The starting design was a 94-residue helical minibinder, modelled against an archaeal beta-barrel assembly-enhancing protease, of which the sequence here may be a single domain.

Target sequence: MTDELEDQMVAKTEELEQENKPQEAVETAAELVAIDPKDAIVWFVKGKAHYVAEQFEESLSCLAKAAELERENPQIWQMMGYALLSLRRYSEAIPCLEYVVSKEPQNAESLSALGILHVISGDDKKARQYFDSALLANKRVAIPVLEHFHDKFFSTSPNIPSSAKAMVERVLETAKLVR

Starting binder sequence: SSYGTDLFSPLSAKEKQEVAEKAVEELKAEGFSPEELKVVRRIARRVLFIFGSPVGKERIKRQFADKLSEKQLDRVLEKVEELQDELEAEVLAR

In silico complex, binder last:
Amino acid sequence: MTDELEDQMVAKTEELEQENKPQEAVETAAELVAIDPKDAIVWFVKGKAHYVAEQFEESLSCLAKAAELERENPQIWQMMGYALLSLRRYSEAIPCLEYVVSKEPQNAESLSALGILHVISGDDKKARQYFDSALLANKRVAIPVLEHFHDKFFSTSPNIPSSAKAMVERVLETAKLVR
Amino acid sequence: SSYGTDLFSPLSAKEKQEVAEKAVEELKAEGFSPEELKVVRRIARRVLFIFGSPVGKERIKRQFADKLSEKQLDRVLEKVEELQDELEAEVLAR
């Protein structure tokens, strides 16, 4: 009964996120944590809910707790890398995502985020290599990730080089044409 | 295949639940018992909402090792991935 309730609450949290009800999603995830605070899963779900709500410091706090409980889970480190990226803590985000791709070399989400991190820092060669790897691994995953960062992160963040924006636009245009 | 973060998944929560129910139906036809099918549904939901990565799938195999055989666990994970990939391709083609 408790396991089934937790599974239902995880699904409900994601449903609320997809319905653009991030406050309700965070509240549902907080209830999960209250039920089973020693399970890394509930802290991961809460961290993701905070991330979707654009509460990146709160997200990172929850994800750090999840990582304490399950240190070698790449999914936790991937979300931490995304939260750090969104906080513009690029030097901390890179090793998180490098850990993920060392365990999951075909992880298009993390490869895409590494491409974003390197293009922001002006390392265009590395950025291109990561973007190419992400698209080869799974372009159905890579394209939405790149769109998320281009449309939301680049438009609201200071000091993003115009060359970084142009490169991501070109990568997206090319990837969509090759379908 | 899709990764298990769900942050950028093309499937809605409802579509993920449809994949889980279809996996239960197809594995019923392959001879899984009613008790085993309850475990199949739990596994499918955890893969689709939480742990779709290779490391996550190994965690699930350890978690349910006392409920299903290793061959059954591999078959369930394979079936869920196949159905997830099929629906993702269909959704993205629209």
């Amino acid at each position: 009964m408790t396991d089934e309730l937790e599974d239902q609450m995880v699904a409900k949290t994601e449903e609320l996120e997809q319905e653009n009800k991030p406050q309700e999603a965070v509240e549902t995830a907080a209830e999960l944590v209250a039920i089973d605070p020693k399970d890394a899963i509930v802290w991961f779900v809460k961290g993701k809910a905070h991330y979707v709500a654009e509460q990146f410091e709160e997200s990172l706090s929850c994800l750090a707790k999840a990582a304490e409980l399950e240190r070698e889970n790449p999914q936790i480190w991937q979300m931490m890398g995304y939260a750090l990226l969104s906080l513009r803590r690029y030097s901390e985000a890179i090793p998180c995502l490098e850990y993920v791709v060392s365990k999951e070399p075909q992880n298009a989400e993390s490869l895409s985020a590494l491409g974003i991190l390197h293009v922001i820092s002006g390392d265009d060669k590395k950025a291109r290599q990561y973007f190419d790897s992400a698209l080869l691994a799974n372009k159905r995953v890579a394209i939405p990730v790149l769109e998320h960062f281009h449309d939301k992160f680049f438009s609201t963040s200071p000091n993003i080089p115009s060359s970084a924006k142009a490169m991501v636009e070109r990568v997206l245009e090319t990837a969509k044409l090759v379908r | 295949s899709s990764y298990g973060t769900d942050l950028f998944s093309p499937l809605s929560a409802k579509e993920k639940q449809e994949v889980a129910e279809k996996a239960v139906e197809e594995l019923k036809a392959e001879g899984f018992s009613p008790e085993e099918l309850k475990v199949v549904r739990r596994i499918a939901r955890r893969v689709l909402f939480i742990f779709g990565s290779p490391v996550g799938k190994e965690r699930i195999k350890r978690q349910f090792a006392d409920k299903l055989s290793e061959k059954q666990l591999d078959r369930v994970l394979e079936k869920v991935e196949e159905l997830q990939d099929e629906l993702e391709a269909e959704v993205l083609a629209r």

All the structures and binding effects described here were predicted by computation, and none was measured.

The binder's N-terminal loop lay across the target's helices, with L7 against target Y51, M79 and Y82, and F8 among target Y82, E109, P144, V145 and H148. Binder K16, R42 and R46 formed salt bridges with target E14, D3 and D7, respectively, while binder F49 rested on target A11 and E14. In the loop after the binder's second helix, I50 and F51 both met target I41. From the third helix, V55 reached target P74 and R59 paired with target E70.

The first variant, F8H, was predicted to destabilize the complex. Whereas phenylalanine had nestled among target Y82, P144, V145 and their neighbours, histidine found no lasting contact. The binder shifted, and Y3, G4 and T5 in the same loop lost contacts with target V141, Q75 and Q78. A smaller, more polar ring probably suited this largely nonpolar patch poorly. The starting design remained the current lead.

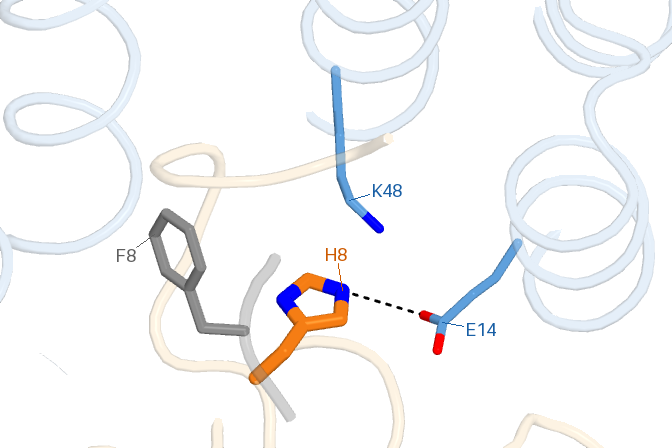
F8H near target E14 and K48, with the old binder laid onto the new pose, the old side chain in gray, the new one in orange and target residues in blue. The close-ups each come from a single predicted structure, whose polar contacts are dashed; the description keeps to bonds found in a majority of the models.

Y3S+R59K left predicted stability about the same and was not kept. In the N-terminal loop, serine exchanged the tyrosine's contact with target V141 for a hydrogen bond to target E109. Lysine preserved the salt bridge to target E70 but lacked the arginine's packing against target I41 and E70. Gains and losses may have balanced, or both may have been minor.

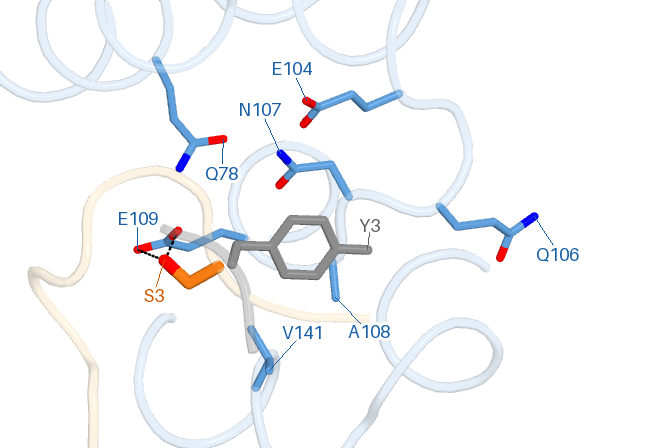
Y3S with target Q78, E104, Q106, N107, A108, E109 and V141.

R59I was predicted to stabilize the complex greatly. Isoleucine gave up the salt bridge to target E70 and the contact with target I41, lying instead against target E70 and N73. Elsewhere, binder Q17 reached target A11, binder R42 gained bonds to target D3 and E6, and binder D6 no longer sat near the like charge of target E14, although Y3 and L7 lost some packing. Since arginine and lysine had fared similarly, a compact nonpolar side chain may have served better here than a flexible charged one, whose salt bridge must compete with water. This variant became the current lead.

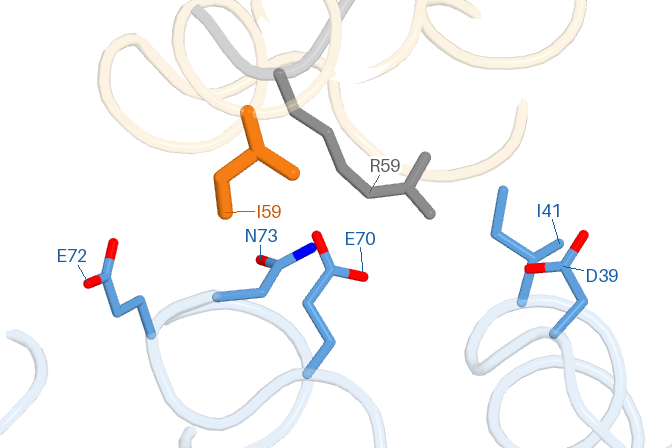
R59I with target D39, I41, E70, E72 and N73.

Adding S12T+R45V was predicted to stabilize the complex further. Loop residue 12 only grazed target Q18, as either serine or threonine. In the second helix, valine stayed against target D7 but surrendered the arginine's salt bridges to target E4 and D7. Binder I50 gained contact with target V45, and binder Q63 formed a hydrogen bond to target E70, while binder D6 returned to the vicinity of target E14. A closer fit may have outweighed the lost charge pairs, but neither change was tested alone. Both were carried forward.

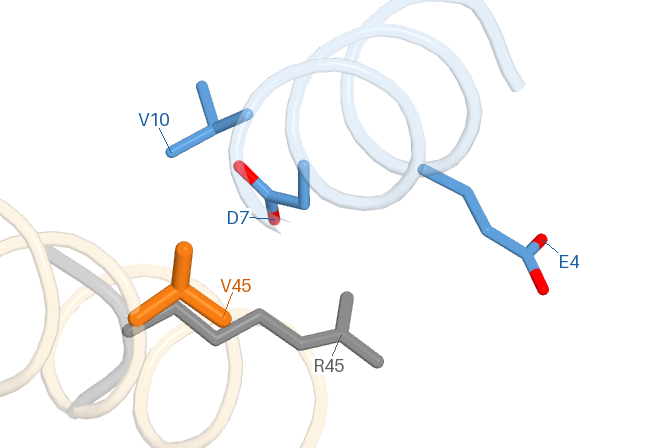
R45V beside target E4, D7 and V10.

With T12G+F51L, the prediction was a destabilized complex, and the current lead stood. Binder F51 had touched both target I41 and N73, whereas leucine reached only I41. Glycine remained at the fringe of target Q18, but neighbouring binder L11 lost its backbone hydrogen bond to that residue, and binder I59 parted from target E70. The missing aromatic surface, a more flexible loop at position 12, or both could have been responsible.

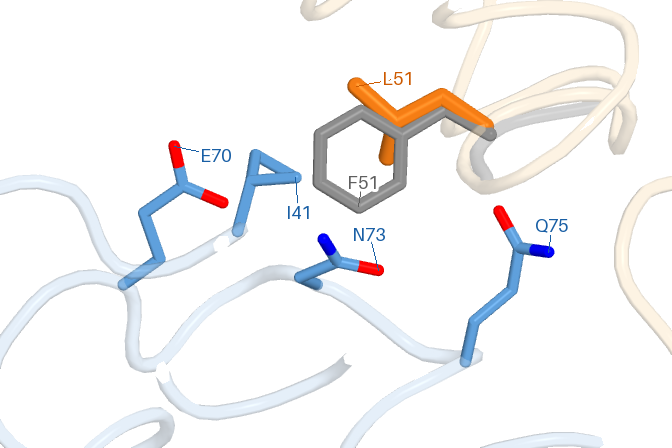
F51L with target I41, E70, N73 and Q75.

The single change I50G was predicted to stabilize the complex. This loop isoleucine had pressed against target I41, F44 and V45 and made a backbone hydrogen bond to target Q75, and glycine kept only faint contact. Its neighbour F51, however, now also engaged target A40, F44 and I76. Removing a branched side chain plausibly gave the ring the room, or the backbone freedom, to settle into this hydrophobic patch. A residue can thus look well packed and still hinder the one beside it. I50G joined the current lead.

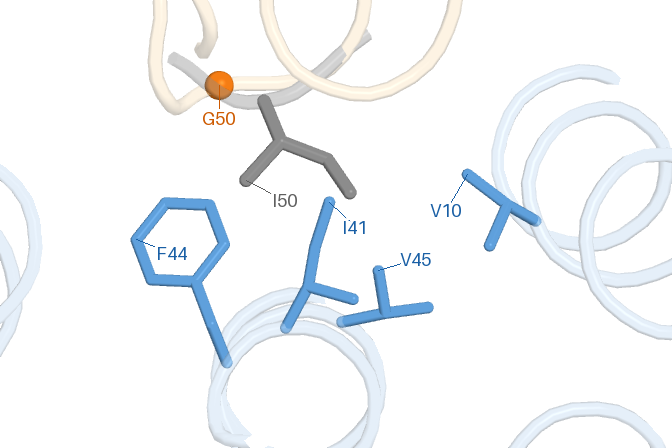
I50G with target V10, I41, F44 and V45.

S53V+L92R was predicted to destabilize the complex and was set aside. Just before the third helix, valine spread over target P74, Q75 and E104 but could not reproduce the serine's hydrogen bond to E104. In the fourth helix, arginine still lay against target R140, as leucine had, but now brought like charges together. Backbone hydrogen bonds from binder T5 and V55 to target E109 and E104 also disappeared. Either the lost bonds or the repulsion might account for the result.

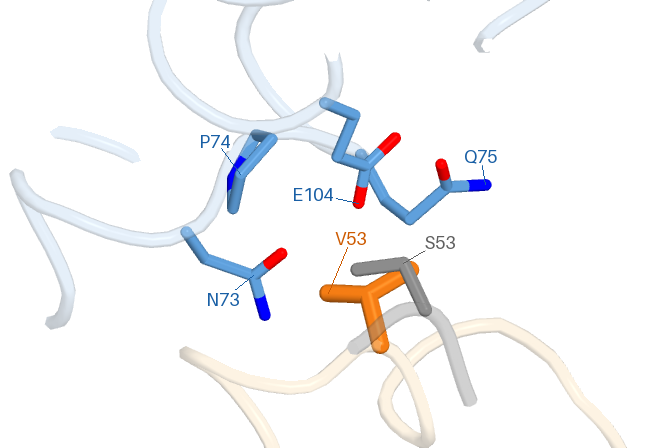
S53V with target N73, P74, Q75 and E104.

V24I made no appreciable difference to predicted stability. Neither side chain at this position in the first helix held any contact with the target, so the added carbon presumably had nothing to offer the interface. Valine was retained.

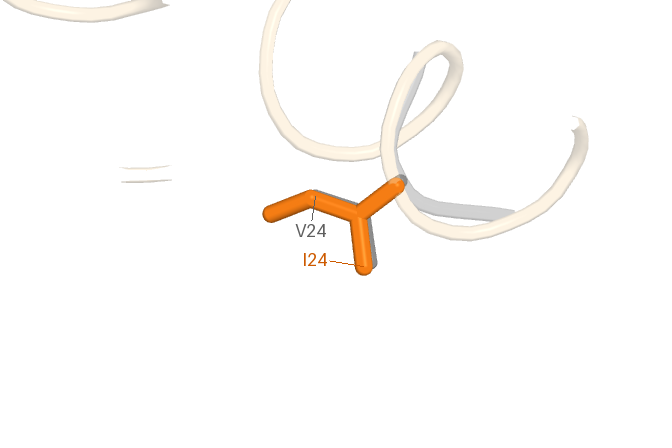
V24I, with no target residue near enough to be drawn.

For E15D+L87E, the complex was predicted to be about as stable as before. These binder positions, in the first and fourth helices, made no persistent contact with the target before or after. Even a charge in place of leucine appeared tolerable there, but neither change was adopted.

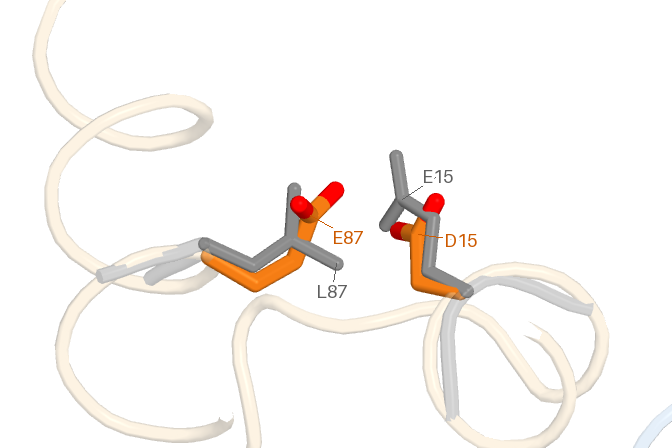
E15D+L87E, with no target residue close enough to appear.

T5S was predicted neither to stabilize nor to destabilize the complex. Serine kept the loop's backbone hydrogen bond to target E109 and also bonded to it through the side chain. Such a bond may do little more than replace one to water, which would explain the lack of benefit. The current lead kept threonine.

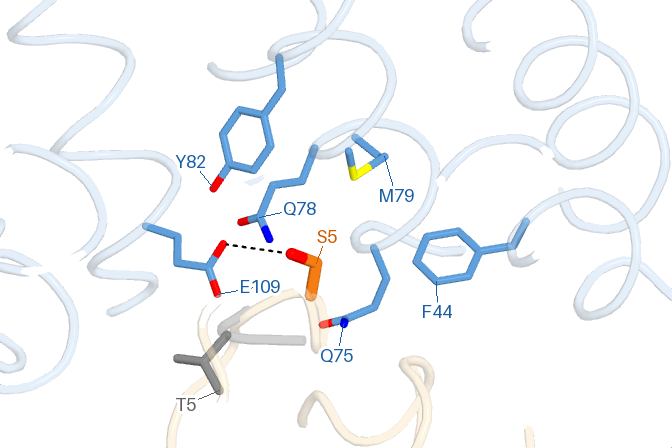
T5S, with the old binder laid onto the new pose, among target F44, Q75, Q78, M79, Y82 and E109.

The pair L11F+T12M had essentially no effect on the modelled stability and was not carried forward. Binder residue 11 held target Q18 through a backbone hydrogen bond, which phenylalanine supplied just as leucine had. Methionine, like threonine, merely brushed the same glutamine. The larger side chains apparently found no further surface to cover.

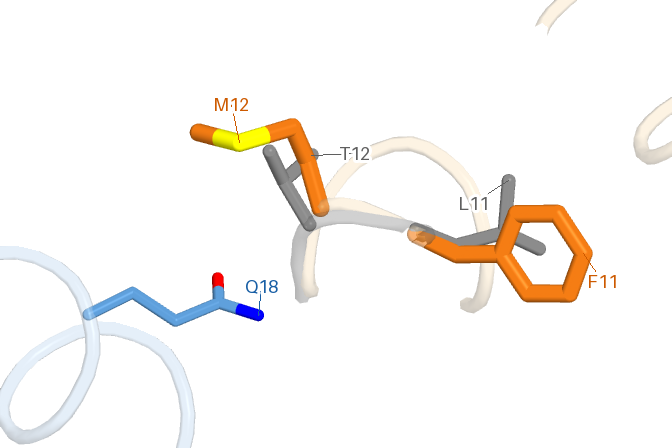
L11F+T12M beside target Q18.

Predicted stability held level with G4A. Glycine had skimmed target Q75, Q78 and E109, and alanine skimmed only E109. Next door, binder Y3 traded contact with target N107 for target V141, suggesting that the loop absorbed the methyl group with a small adjustment. The current lead was unchanged.

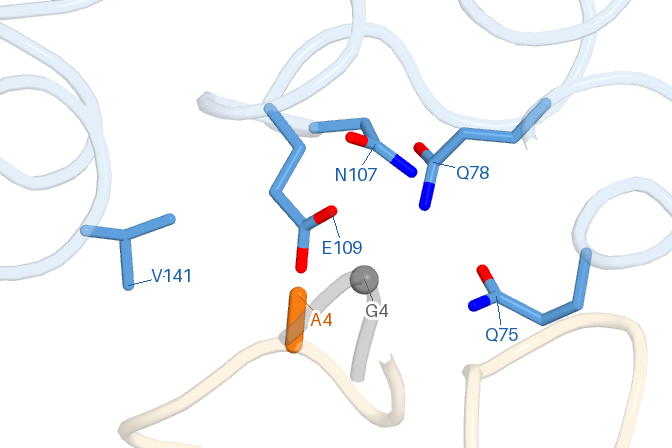
G4A with target Q75, Q78, N107, E109 and V141.

At the same position, G4R was also predicted to be neutral. Arginine reached target V141, and binder T5 settled against target E109, but binder L7 lost target K48 and binder L92 lost target R140. The new packing may simply have offset what was given up, and glycine stayed.

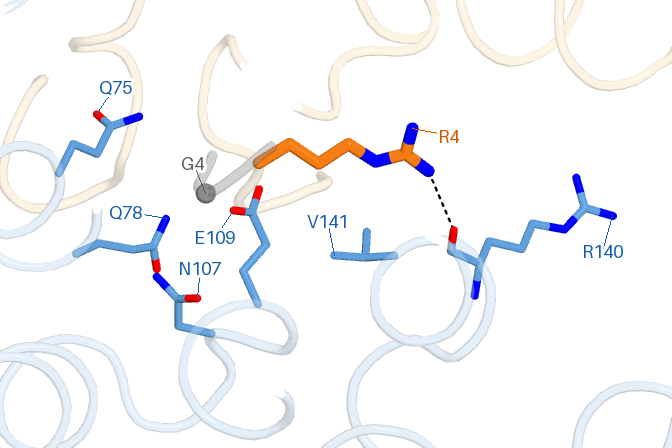
G4R with target Q75, Q78, N107, E109, R140 and V141.

S1A scarcely altered the computed stability and was not kept. The binder's terminal serine had only a glancing contact with target N138, and alanine had none that lasted, so there was probably little to lose.

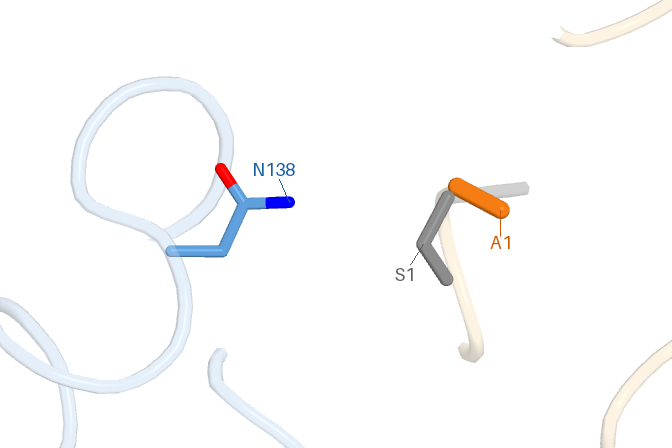
S1A near target N138.

The Y3E variant was predicted to form a complex about as stable as the current lead's. Tyrosine had lain along target E104, Q106 and N107, with a hydrogen bond to the Q106 backbone, whereas glutamate made only light contact in that region. The contacts did not explain why this loss cost so little. Tyrosine was retained.

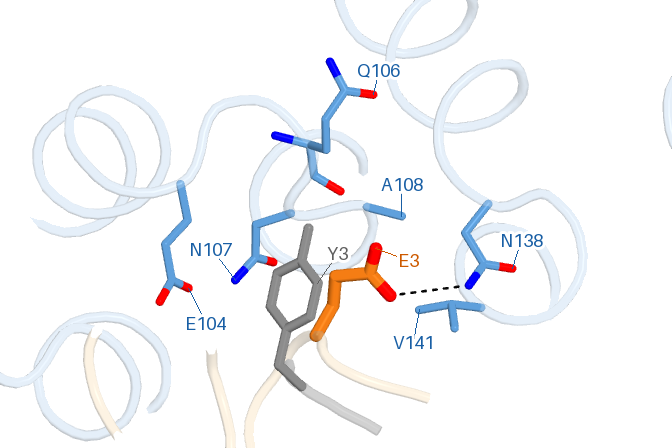
Y3E with target E104, Q106, N107, A108, N138 and V141.

Together, F8A+F49W were predicted to destabilize the complex. Alanine abandoned the phenylalanine's site around target Y82, P144, V145 and H148, and adjacent binder L7 came away from target K48 and Y51. In the second helix, tryptophan preserved the contacts with target V10, A11 and E14 and added a hydrogen bond to E14. Given the result for F8H, loss of F8 was the likelier cause, although F49W was never examined separately. Neither change was kept.

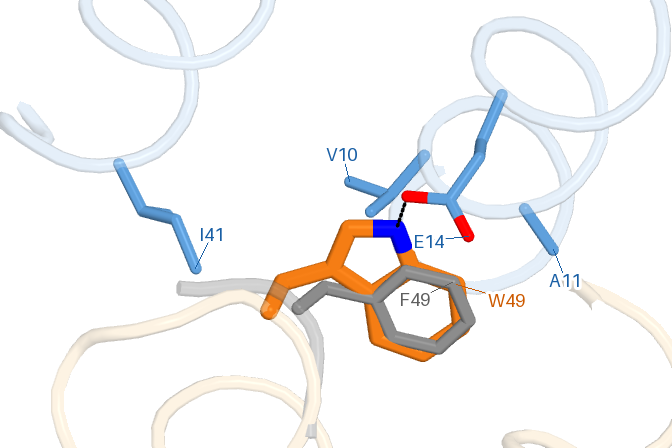
F49W with target V10, A11, E14 and I41.

V55L brought no clear change in predicted stability and was not adopted. Leucine, in the third helix, maintained the valine's packing against target P74 and E104 and its backbone hydrogen bond to E104. It also reached target K103, but contact with that flexible side chain seemingly added little.

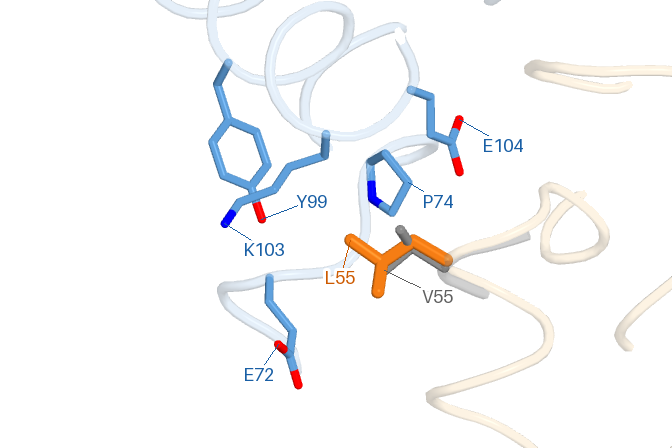
V55L with target E72, P74, Y99, K103 and E104.

The best design overall carried S12T+R45V+I50G+R59I. It was predicted to form a far more stable complex than the starting design, and its interface was modelled with confidence.

Final binder sequence: SSYGTDLFSPLTAKEKQEVAEKAVEELKAEGFSPEELKVVRRIAVRVLFGFGSPVGKEIIKRQFADKLSEKQLDRVLEKVEELQDELEAEVLAR

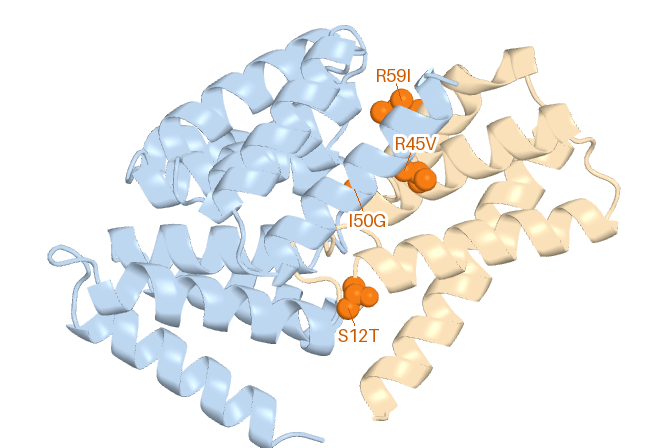
The whole final complex, with the target in pale blue, the binder in pale orange and the side chains that differ from the start as orange spheres.

Against this target, the predictions favored a binder with phenylalanines anchoring its loops: F8 among target Y82, P144, V145 and H148, and F51 among target A40, I41, F44, N73 and I76. Glycine was preferred to isoleucine at binder position 50, apparently because it let F51 seat more fully. At position 59, isoleucine was strongly preferred to a charged side chain despite the acidic surroundings, and valine at 45 was favored in company with threonine at 12. Around these positions, binder L7 and F49 supplied further packing, K16, R42, R46 and R62 paired with the target's acidic residues, and S53 formed a hydrogen bond to target E104.

The predictions disfavored a smaller or more polar side chain at binder position 8. On the less certain evidence of paired changes, they also argued against leucine at 51 with glycine at 12, and against losing the S53 hydroxyl while placing a positive charge beside target R140. Changes at the binder's N-terminal tip or away from the interface made little difference. What the predictions favored most was well-seated nonpolar side chains, even at the price of a salt bridge.